# An antibody Fv against ribosomal silencing factor RsfS

The target, RsfS: MRDLAVAALEDAKGQDIQVIDLADRSSFADYMIIVSGTSTRQVKAMSDRLIDNVRAHGIRPLGVEGAREAEWILVDLADVVVHLMLPQTRAFYNLEKLWAAPPASRSLRA

The starting Fv: VH: EVQLVESGGGLVQPGGSLRLSCAASGYRFSFYDIHWVRQAPGKGLEWIGGIALSFGYTIFSPKFKGRFTISADTSKNTAYLQMNSLRAEDTAVYYCARAFPLQPFDYWGQGTLVTVSS VL: DIQMTQSPSSLSASVGDRVTITCRASSSDISDKFHWYQQKPGKAPKLLIYSTDTLQSGVPSRFSGSRSGTDFTLTISSLQPEDFATYYCQQLDSSSRVRTFGQGTKVEIK

Predicted starting complex, target first:
């Protein structure tokens, strides 16, 4: 799922794609993907392409939010959650800082 | 089905405290904001504040900052409104409502009545 | 500091009438993040219109929203008996995330 979503976003010309491993914070998903679009139109188009791509692989999203205004769209793919945002919205809310695990998120290697 | 259910309302004396709960179901709780809105008898809607679970912060109407706190327990899909130093003017029906960030309140609970009276 | 002045505070109208409710914002910097809610006696509010002019799913097409400068308008083109309710506007200031409700307009059927 993660790789399929990233490929779809890259194909849709998504900017600054960041994948966050949520394993240590795993109450709701395994991965969070954050991507920027240059306009609300591109954000919407990326969302539509992502949804079409996962459906073509037999997967139905659990939810899609924010698609009407497209300043920030969430696509819930269960184990993967995708946030598609305008750059200023992304910078203001800074989900990467909140959810990103440091490289040492593996506190024990035993 | 998205559902929000408030609880914890009741009669309380002035100066008392009360914690309201908003139990959410039918959606991925952590991706949405939960807001609290109150309505005094015969009066309009008044926004209290909200908790942005995706961002990990609370925001309040300037009027309510200080006496009220908002929290959540994501393991129970529940948001809370802690009210302290209650006054008669805090008598109202208290609603919780869901919103995707920067979006309107698309689902509301049924409300829970808080009465502050001696 | 954005204030919402909703008018009228109440009105009486007959079934079939065109009803117009206005919210005026105190600042010209208001975004299109402006919403309308309907509340029937003893019930929770219900979202009618969001982002100025977009109908929520399941809302009859007789409801519409519009904007002129700092004036936001809810229109009911042909009032029905089930439209007896109180209507509230709401503005979201996306920079502060503060939400403000208008004082409400009670619509009574003659």
């Amino acid at each position: 799922m993660r790789d399929l979503a990233v490929a779809a976003l890259e194909d849709a010309k998504g900017q600054d794609i960041q994948v966050i491993d949520l394993a240590d914070r795993s109450s709701f998903a395994d991965y969070m993907i954050i991507v920027s679009g240059t306009s609300t139109r591109q954000v919407k188009a990326m969302s539509d392409r992502l949804i079409d791509n996962v459906r073509a692989h037999g997967i139905r999203p659990l939810g899609v939010e924010g698609a009407r205004e497209a300043e920030w769209i969430l696509v819930d793919l269960a184990d993967v959650v995708v946030h598609l945002m305008l750059p200023q919205t992304r910078a203001f809310y800074n989900l990467e800082k909140l959810w990103a695990a440091p490289p040492a998120s593996r506190s024990l290697r035993a | 089905e998205v559902q929000l259910v408030e609880s914890g309302g009741g009669l309380v004396q002035p100066g008392g405290s009360l914690r309201l709960s908003c139990a959410a179901s039918g959606y991925r709780f952590s991706f949405y904001d939960i807001h609290w809105v109150r309505q005094a008898p015969g009066k309009g809607l008044e926004w209290i504040g909200g908790i942005a679970l995706s961002f990990g912060y609370t925001i309040f109407s300037p009027k309510f900052k200080g006496r009220f706190t908002i929290s959540a327990d994501t393991s129970k899909n529940t948001a809370y409104l802690q009210m302290n130093s209650l006054r008669a003017e805090d008598t109202a029906v208290y609603y919780c409502a869901r919103a995707f960030p920067l979006q309107p309140f698309d689902y509301w609970g049924q409300g829970t009545l808080v009465t502050v009276s001696s | 500091d954005i204030q919402m002045t909703q008018s009228p505070s109440s009105l009486s109208a007959s079934v079939g009438d065109r009803v117009t409710i206005t919210c005026r914002a105190s600042s010209s910097d208001i975004s299109d993040k402006f919403h309308w809610y309907q509340q029937k006696p003893g019930k929770a509010p219900k979202l009618l219109i969001y982002s100025t002019d977009t109908l929520q799913s399941g809302v009859p097409s007789r409801f519409s929203g519009s904007r002129s400068g700092t004036d936001f308008t809810l229109t009911i083109s042909s009032l029905q008996p089930e439209d007896f309710a109180t209507y509230y506007c709401q503005q979201l200031d996306s920079s502060s995330r503060v939400r403000t409700f208008g004082q409400g307009t009670k619509v009574e059927i003659k």

Residues are numbered sequentially along each chain. Binder residues are marked heavy or light, and unmarked residues belong to RsfS. None of these antibodies was made or assayed, so all structures and binding effects are computed predictions.

The site combined a strand surface (W72, L74, V81) bordered by F28 and acidic E65 and D76, a charged loop (R68, E69, E71), and a hydrophobic helical patch (F92, Y93, L95, W99). Each mutant was built on and compared with the reference, the best design up to that point.

## The strand surface and its borders

Heavy R28E + heavy R98K + light K33N was predicted to destabilize the complex. Heavy R28, in CDR-H1, had formed a salt bridge with D76 and a hydrogen bond to the F28 backbone. Light K33 had paired with E71, while heavy R98 only grazed E65. The mutant could not be placed reliably. Putting an acid near D76 and removing the charge facing E71 may have hurt, but the changes were not separated.

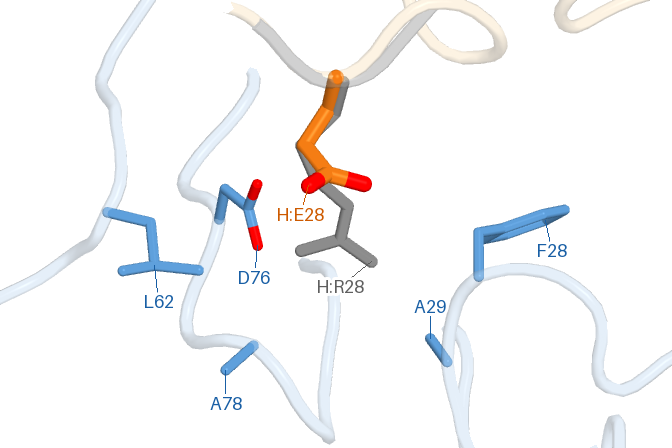
Heavy R28E, laid onto the earlier pose near F28 and D76, with the old side chain gray, the new one orange and target residues blue. The close-ups each come from a single predicted structure, whose polar contacts are dashed; a bond that most other predictions lack is treated as absent in the text.

Heavy S54G + heavy F100T + heavy Q103L was expected to be a weaker binder. Heavy F100, in CDR-H3, had covered E65, G66, W72 and L74. Heavy Q103 had hydrogen-bonded to E69, and heavy S54 to W99 through a backbone interaction. The new pose was uncertain. Threonine offers much less surface than phenylalanine and leucine cannot replace a side-chain hydrogen bond, so either loss could have contributed.

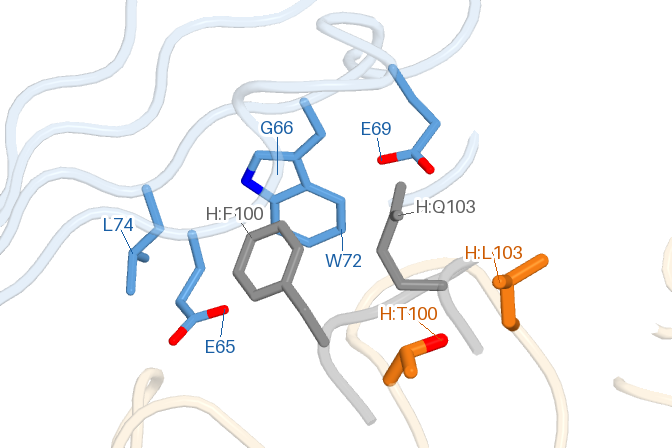
Heavy F100T + heavy Q103L, with E65, G66, E69, W72 and L74.

## Around the helical patch

Heavy Y57K, in CDR-H2, was predicted to stabilize the complex and became the reference. The tyrosine had brushed Y93, and the lysine made similarly faint contact with F92. Elsewhere, heavy S54 met W72, heavy L102 met E71, and light D53 gained a salt bridge with R68. The benefit may therefore have come from the interface resettling.

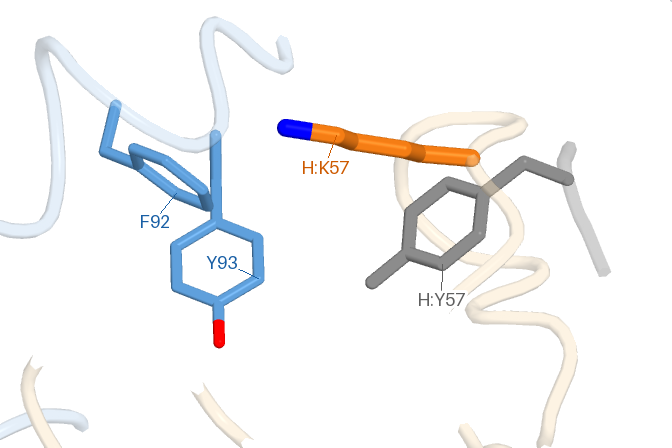
Heavy Y57K beside F92 and Y93.

Heavy L102Y gave a weaker expected binder and was set aside. The CDR-H3 leucine had rested against E71, whereas the tyrosine lay against Y93. Aromatic pairs can be favorable, but this larger, stiffer side chain may have fitted less well between the loop and the helix.

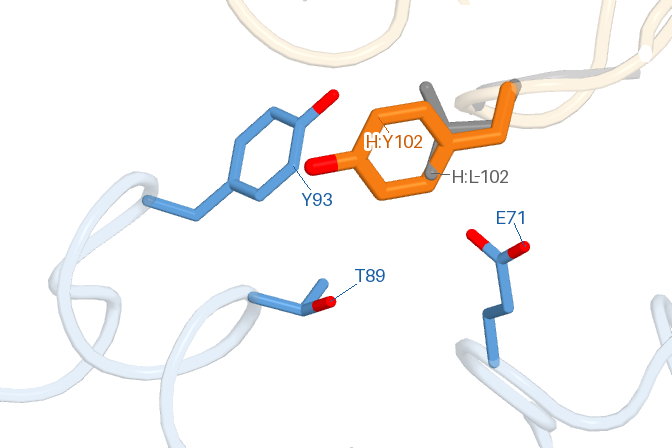
Heavy L102Y with E71, T89 and Y93.

For heavy F31Y + heavy L53M + light R97L, the prediction was a less stable complex. Heavy F31 had nestled among F28, L74 and V81, and heavy L53 against L108. Light R97, in CDR-L3, had touched F92 and hydrogen-bonded to Y93. No dependable pose emerged. An added hydroxyl in a greasy patch or a lost hydrogen bond might explain the result, though no single change could be blamed.

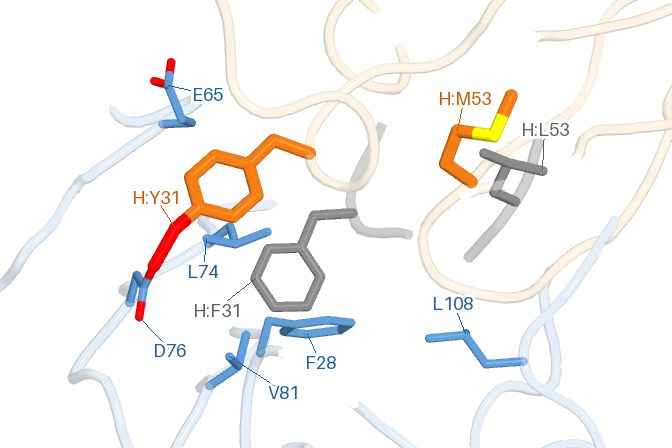
Heavy F31Y + heavy L53M, with F28, L74, V81 and L108.

Heavy F55V was expected to be a much stronger binder and was carried forward. The CDR-H2 phenylalanine had contacted Y93, and the valine reached L95 as well. Heavy S54 lost its contact with W72, and light R97 its hydrogen bond to Y93. A compact hydrophobic group probably seated better against the helical patch than a ring, although the contacts alone did not account for so large a gain.

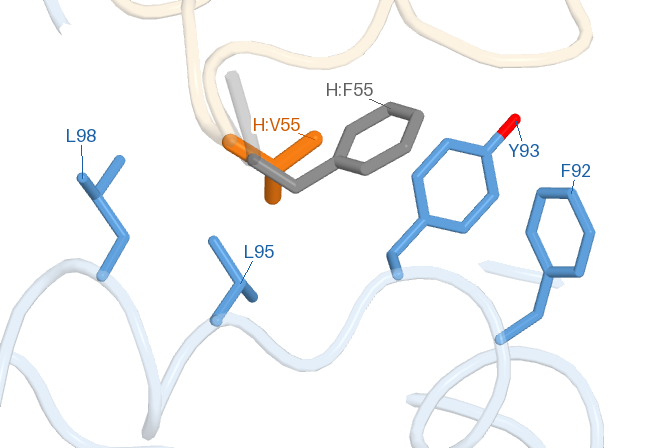
Heavy F55V beside F92, Y93, L95 and L98.

## Polar contacts and CDR-H2

Heavy R28H left predicted stability about the same, so arginine stayed. Histidine gave up the D76 salt bridge and the bond to the F28 backbone, but hydrogen-bonded to D76 and leaned on F28. Hydrogen bonds also appeared from heavy Q103 to E69 and from light R97 to Y93. These gains may have offset the losses, suggesting that the salt bridge was replaceable.

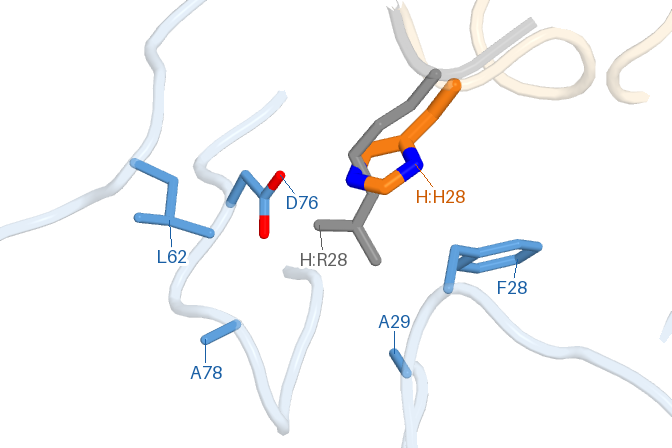
Heavy R28H near F28 and D76.

Heavy S54T + light K33S + light R97Y was predicted to stabilize the complex, and all three changes entered the reference. Heavy T54 kept the backbone hydrogen bond with W99. Light K33 had formed salt bridges with E69 and E71, whereas serine hydrogen-bonded to E69. Light Y97 kept the contact with F92 but lost arginine's salt bridge to E71. Heavy A52 now met Y93, heavy I59 met F92, and light S51 gained a backbone hydrogen bond with R68. Closer packing may have outweighed the ion pairs, which are often worth little when exposed to water. The credit belonged to the set as a whole.

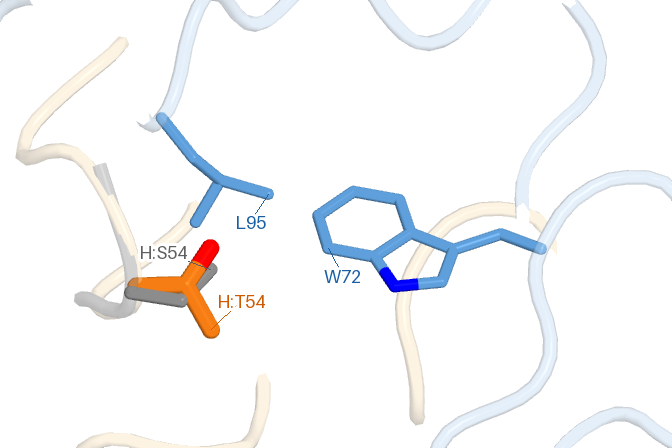
Heavy S54T with W72 and L95.

A stronger binder was expected from heavy A52N, which became the new reference. Like alanine, asparagine lay against Y93. Heavy T54 gained contact with L95, while heavy V55 left Y93 and heavy Q103 left G66. The larger side chain may have adjusted how CDR-H2 sat, but no new hydrogen bond to the target explained the gain.

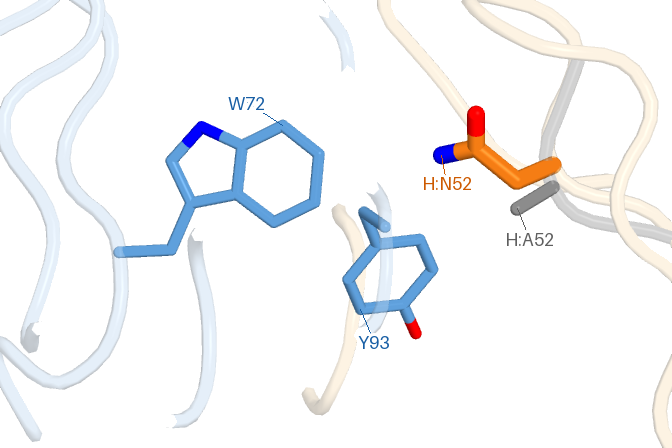
Heavy A52N near W72 and Y93.

## The rim and the strand surface

Heavy G56N was predicted to be neutral and was not kept. This CDR-H2 glycine had only skimmed L108 and A110 in the target's tail. Asparagine found no lasting partner, so its amide probably stayed in solvent.

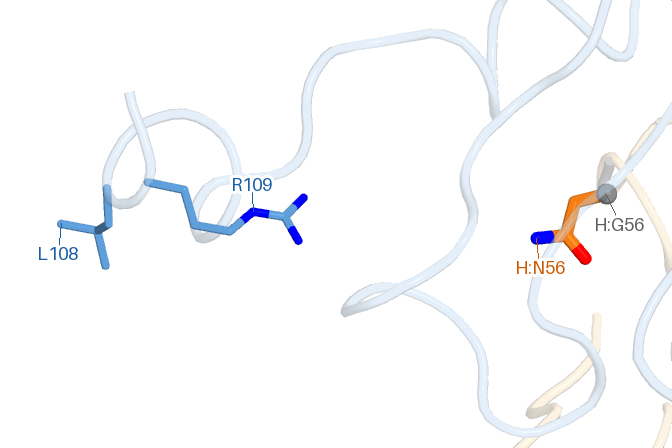
Heavy G56N near L108 and R109.

With light D32K, expected binding was essentially unchanged, and the reference stood. The CDR-L1 aspartate had scarcely reached E69. Lysine lay against it without forming a salt bridge, which may be why the charge reversal brought no clear benefit.

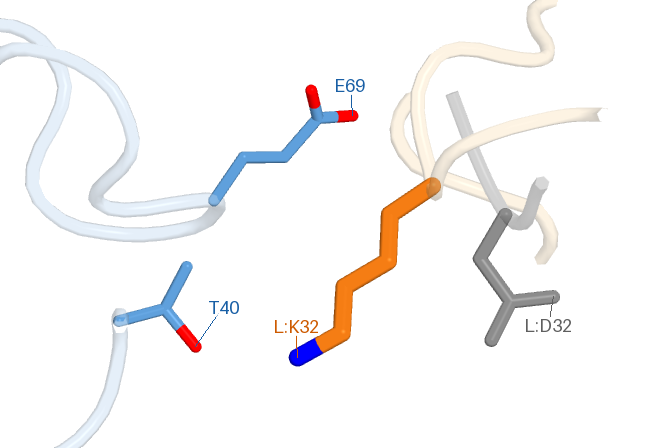
Light D32K with T40 and E69.

Heavy F100Y was predicted to destabilize the complex. Tyrosine kept the contacts with E65, G66, W72 and L74 and added hydrogen bonds to the W72 and L74 backbone. However, light S33 lost its hydrogen bond to E69, and light S51 its packing against that residue. Making room for the hydroxyl and stripping away its water may have cost more than the new bonds returned. Phenylalanine remained.

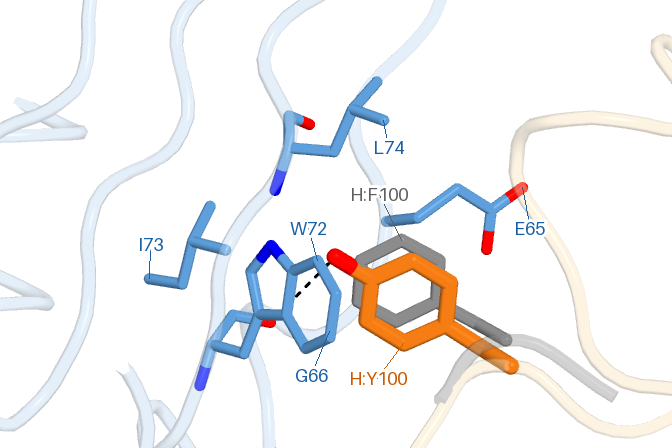
Heavy F100Y with E65, G66, W72 and L74.

Light D32E made no real difference to predicted stability and was dropped. The longer acid went from grazing E69 to forming a salt bridge with R68. Together with the lysine result, this suggested an exposed position where charge mattered little.

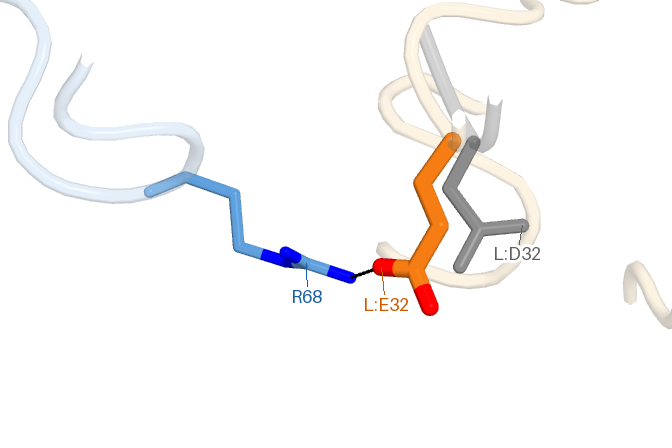
Light D32E beside R68.

Heavy F31I was expected to bind more weakly. The CDR-H1 phenylalanine had spanned F28, L74, D76 and V81, but isoleucine held only L74. Heavy R28 picked up contact with F28, apparently too little to compensate. This patch seemed to need the breadth of a ring as well as hydrophobicity.

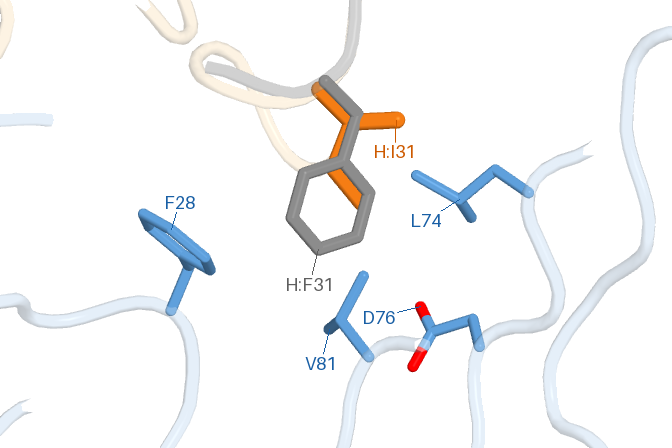
Heavy F31I with F28, L74, D76 and V81.

Heavy G56V was predicted to leave stability roughly where it was, so glycine was retained. Valine lost the faint contacts with L108 and A110 and formed no persistent new ones, while heavy R28 gained contact with F28. As with asparagine, the side chain seemed to have nothing to engage.

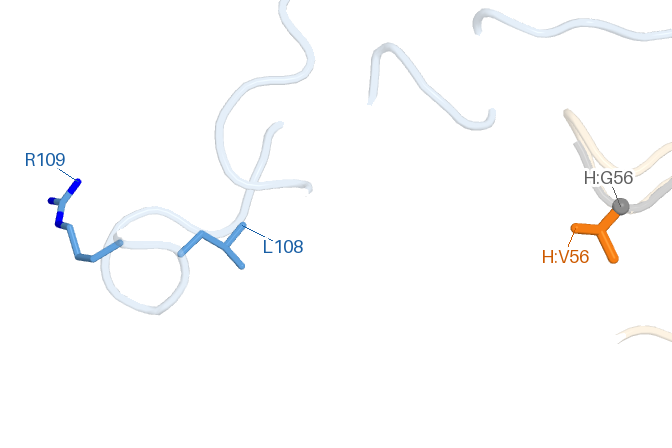
Heavy G56V near L108 and R109.

## The whole interface

The best design carried heavy A52N + heavy S54T + heavy F55V + heavy Y57K + light K33S + light R97Y. It was expected to be a much stronger binder than the starting Fv, and its interface was modelled with confidence.

Its sequence: VH: EVQLVESGGGLVQPGGSLRLSCAASGYRFSFYDIHWVRQAPGKGLEWIGGINLTVGKTIFSPKFKGRFTISADTSKNTAYLQMNSLRAEDTAVYYCARAFPLQPFDYWGQGTLVTVSS VL: DIQMTQSPSSLSASVGDRVTITCRASSSDISDSFHWYQQKPGKAPKLLIYSTDTLQSGVPSRFSGSRSGTDFTLTISSLQPEDFATYYCQQLDSSSYVRTFGQGTKVEIK

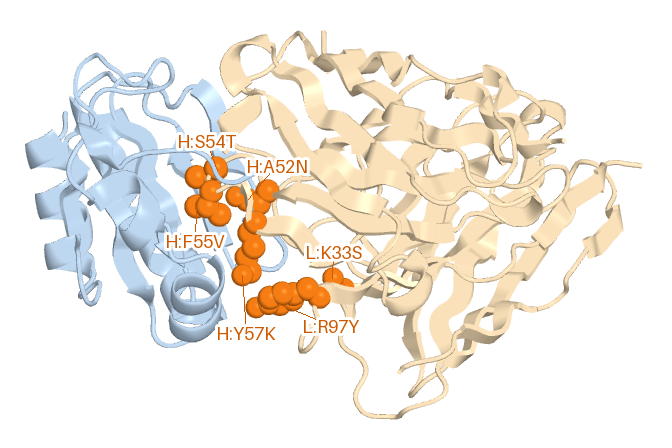
The final complex, with RsfS pale blue, the Fv pale orange and side chains that differ from the start as orange spheres.

On the strand surface, the predictions favored phenylalanine at heavy 31, across F28, L74 and V81, and at heavy 100, over W72 and L74. At the polar borders, heavy Y32 bonded to E65, and either arginine or histidine at heavy 28 engaged D76.

Against the helical patch, they favored modest side chains: heavy N52 and L102 on Y93, and heavy T54 and V55 on L95. Heavy K57, heavy I59 and light Y97 covered F92. At the charged loop, the favored design used light S33 and S51 to hydrogen-bond with E69, and light D53 to pair with R68.

The predictions argued against shrinking heavy F31 to isoleucine, adding a hydroxyl to heavy F100, or placing a bulky ring at heavy 55 or 102. The changes tried at heavy 56 and light 32 offered little. Overall, they favored a close fit to the hydrophobic surfaces over additional hydrogen bonds or salt bridges.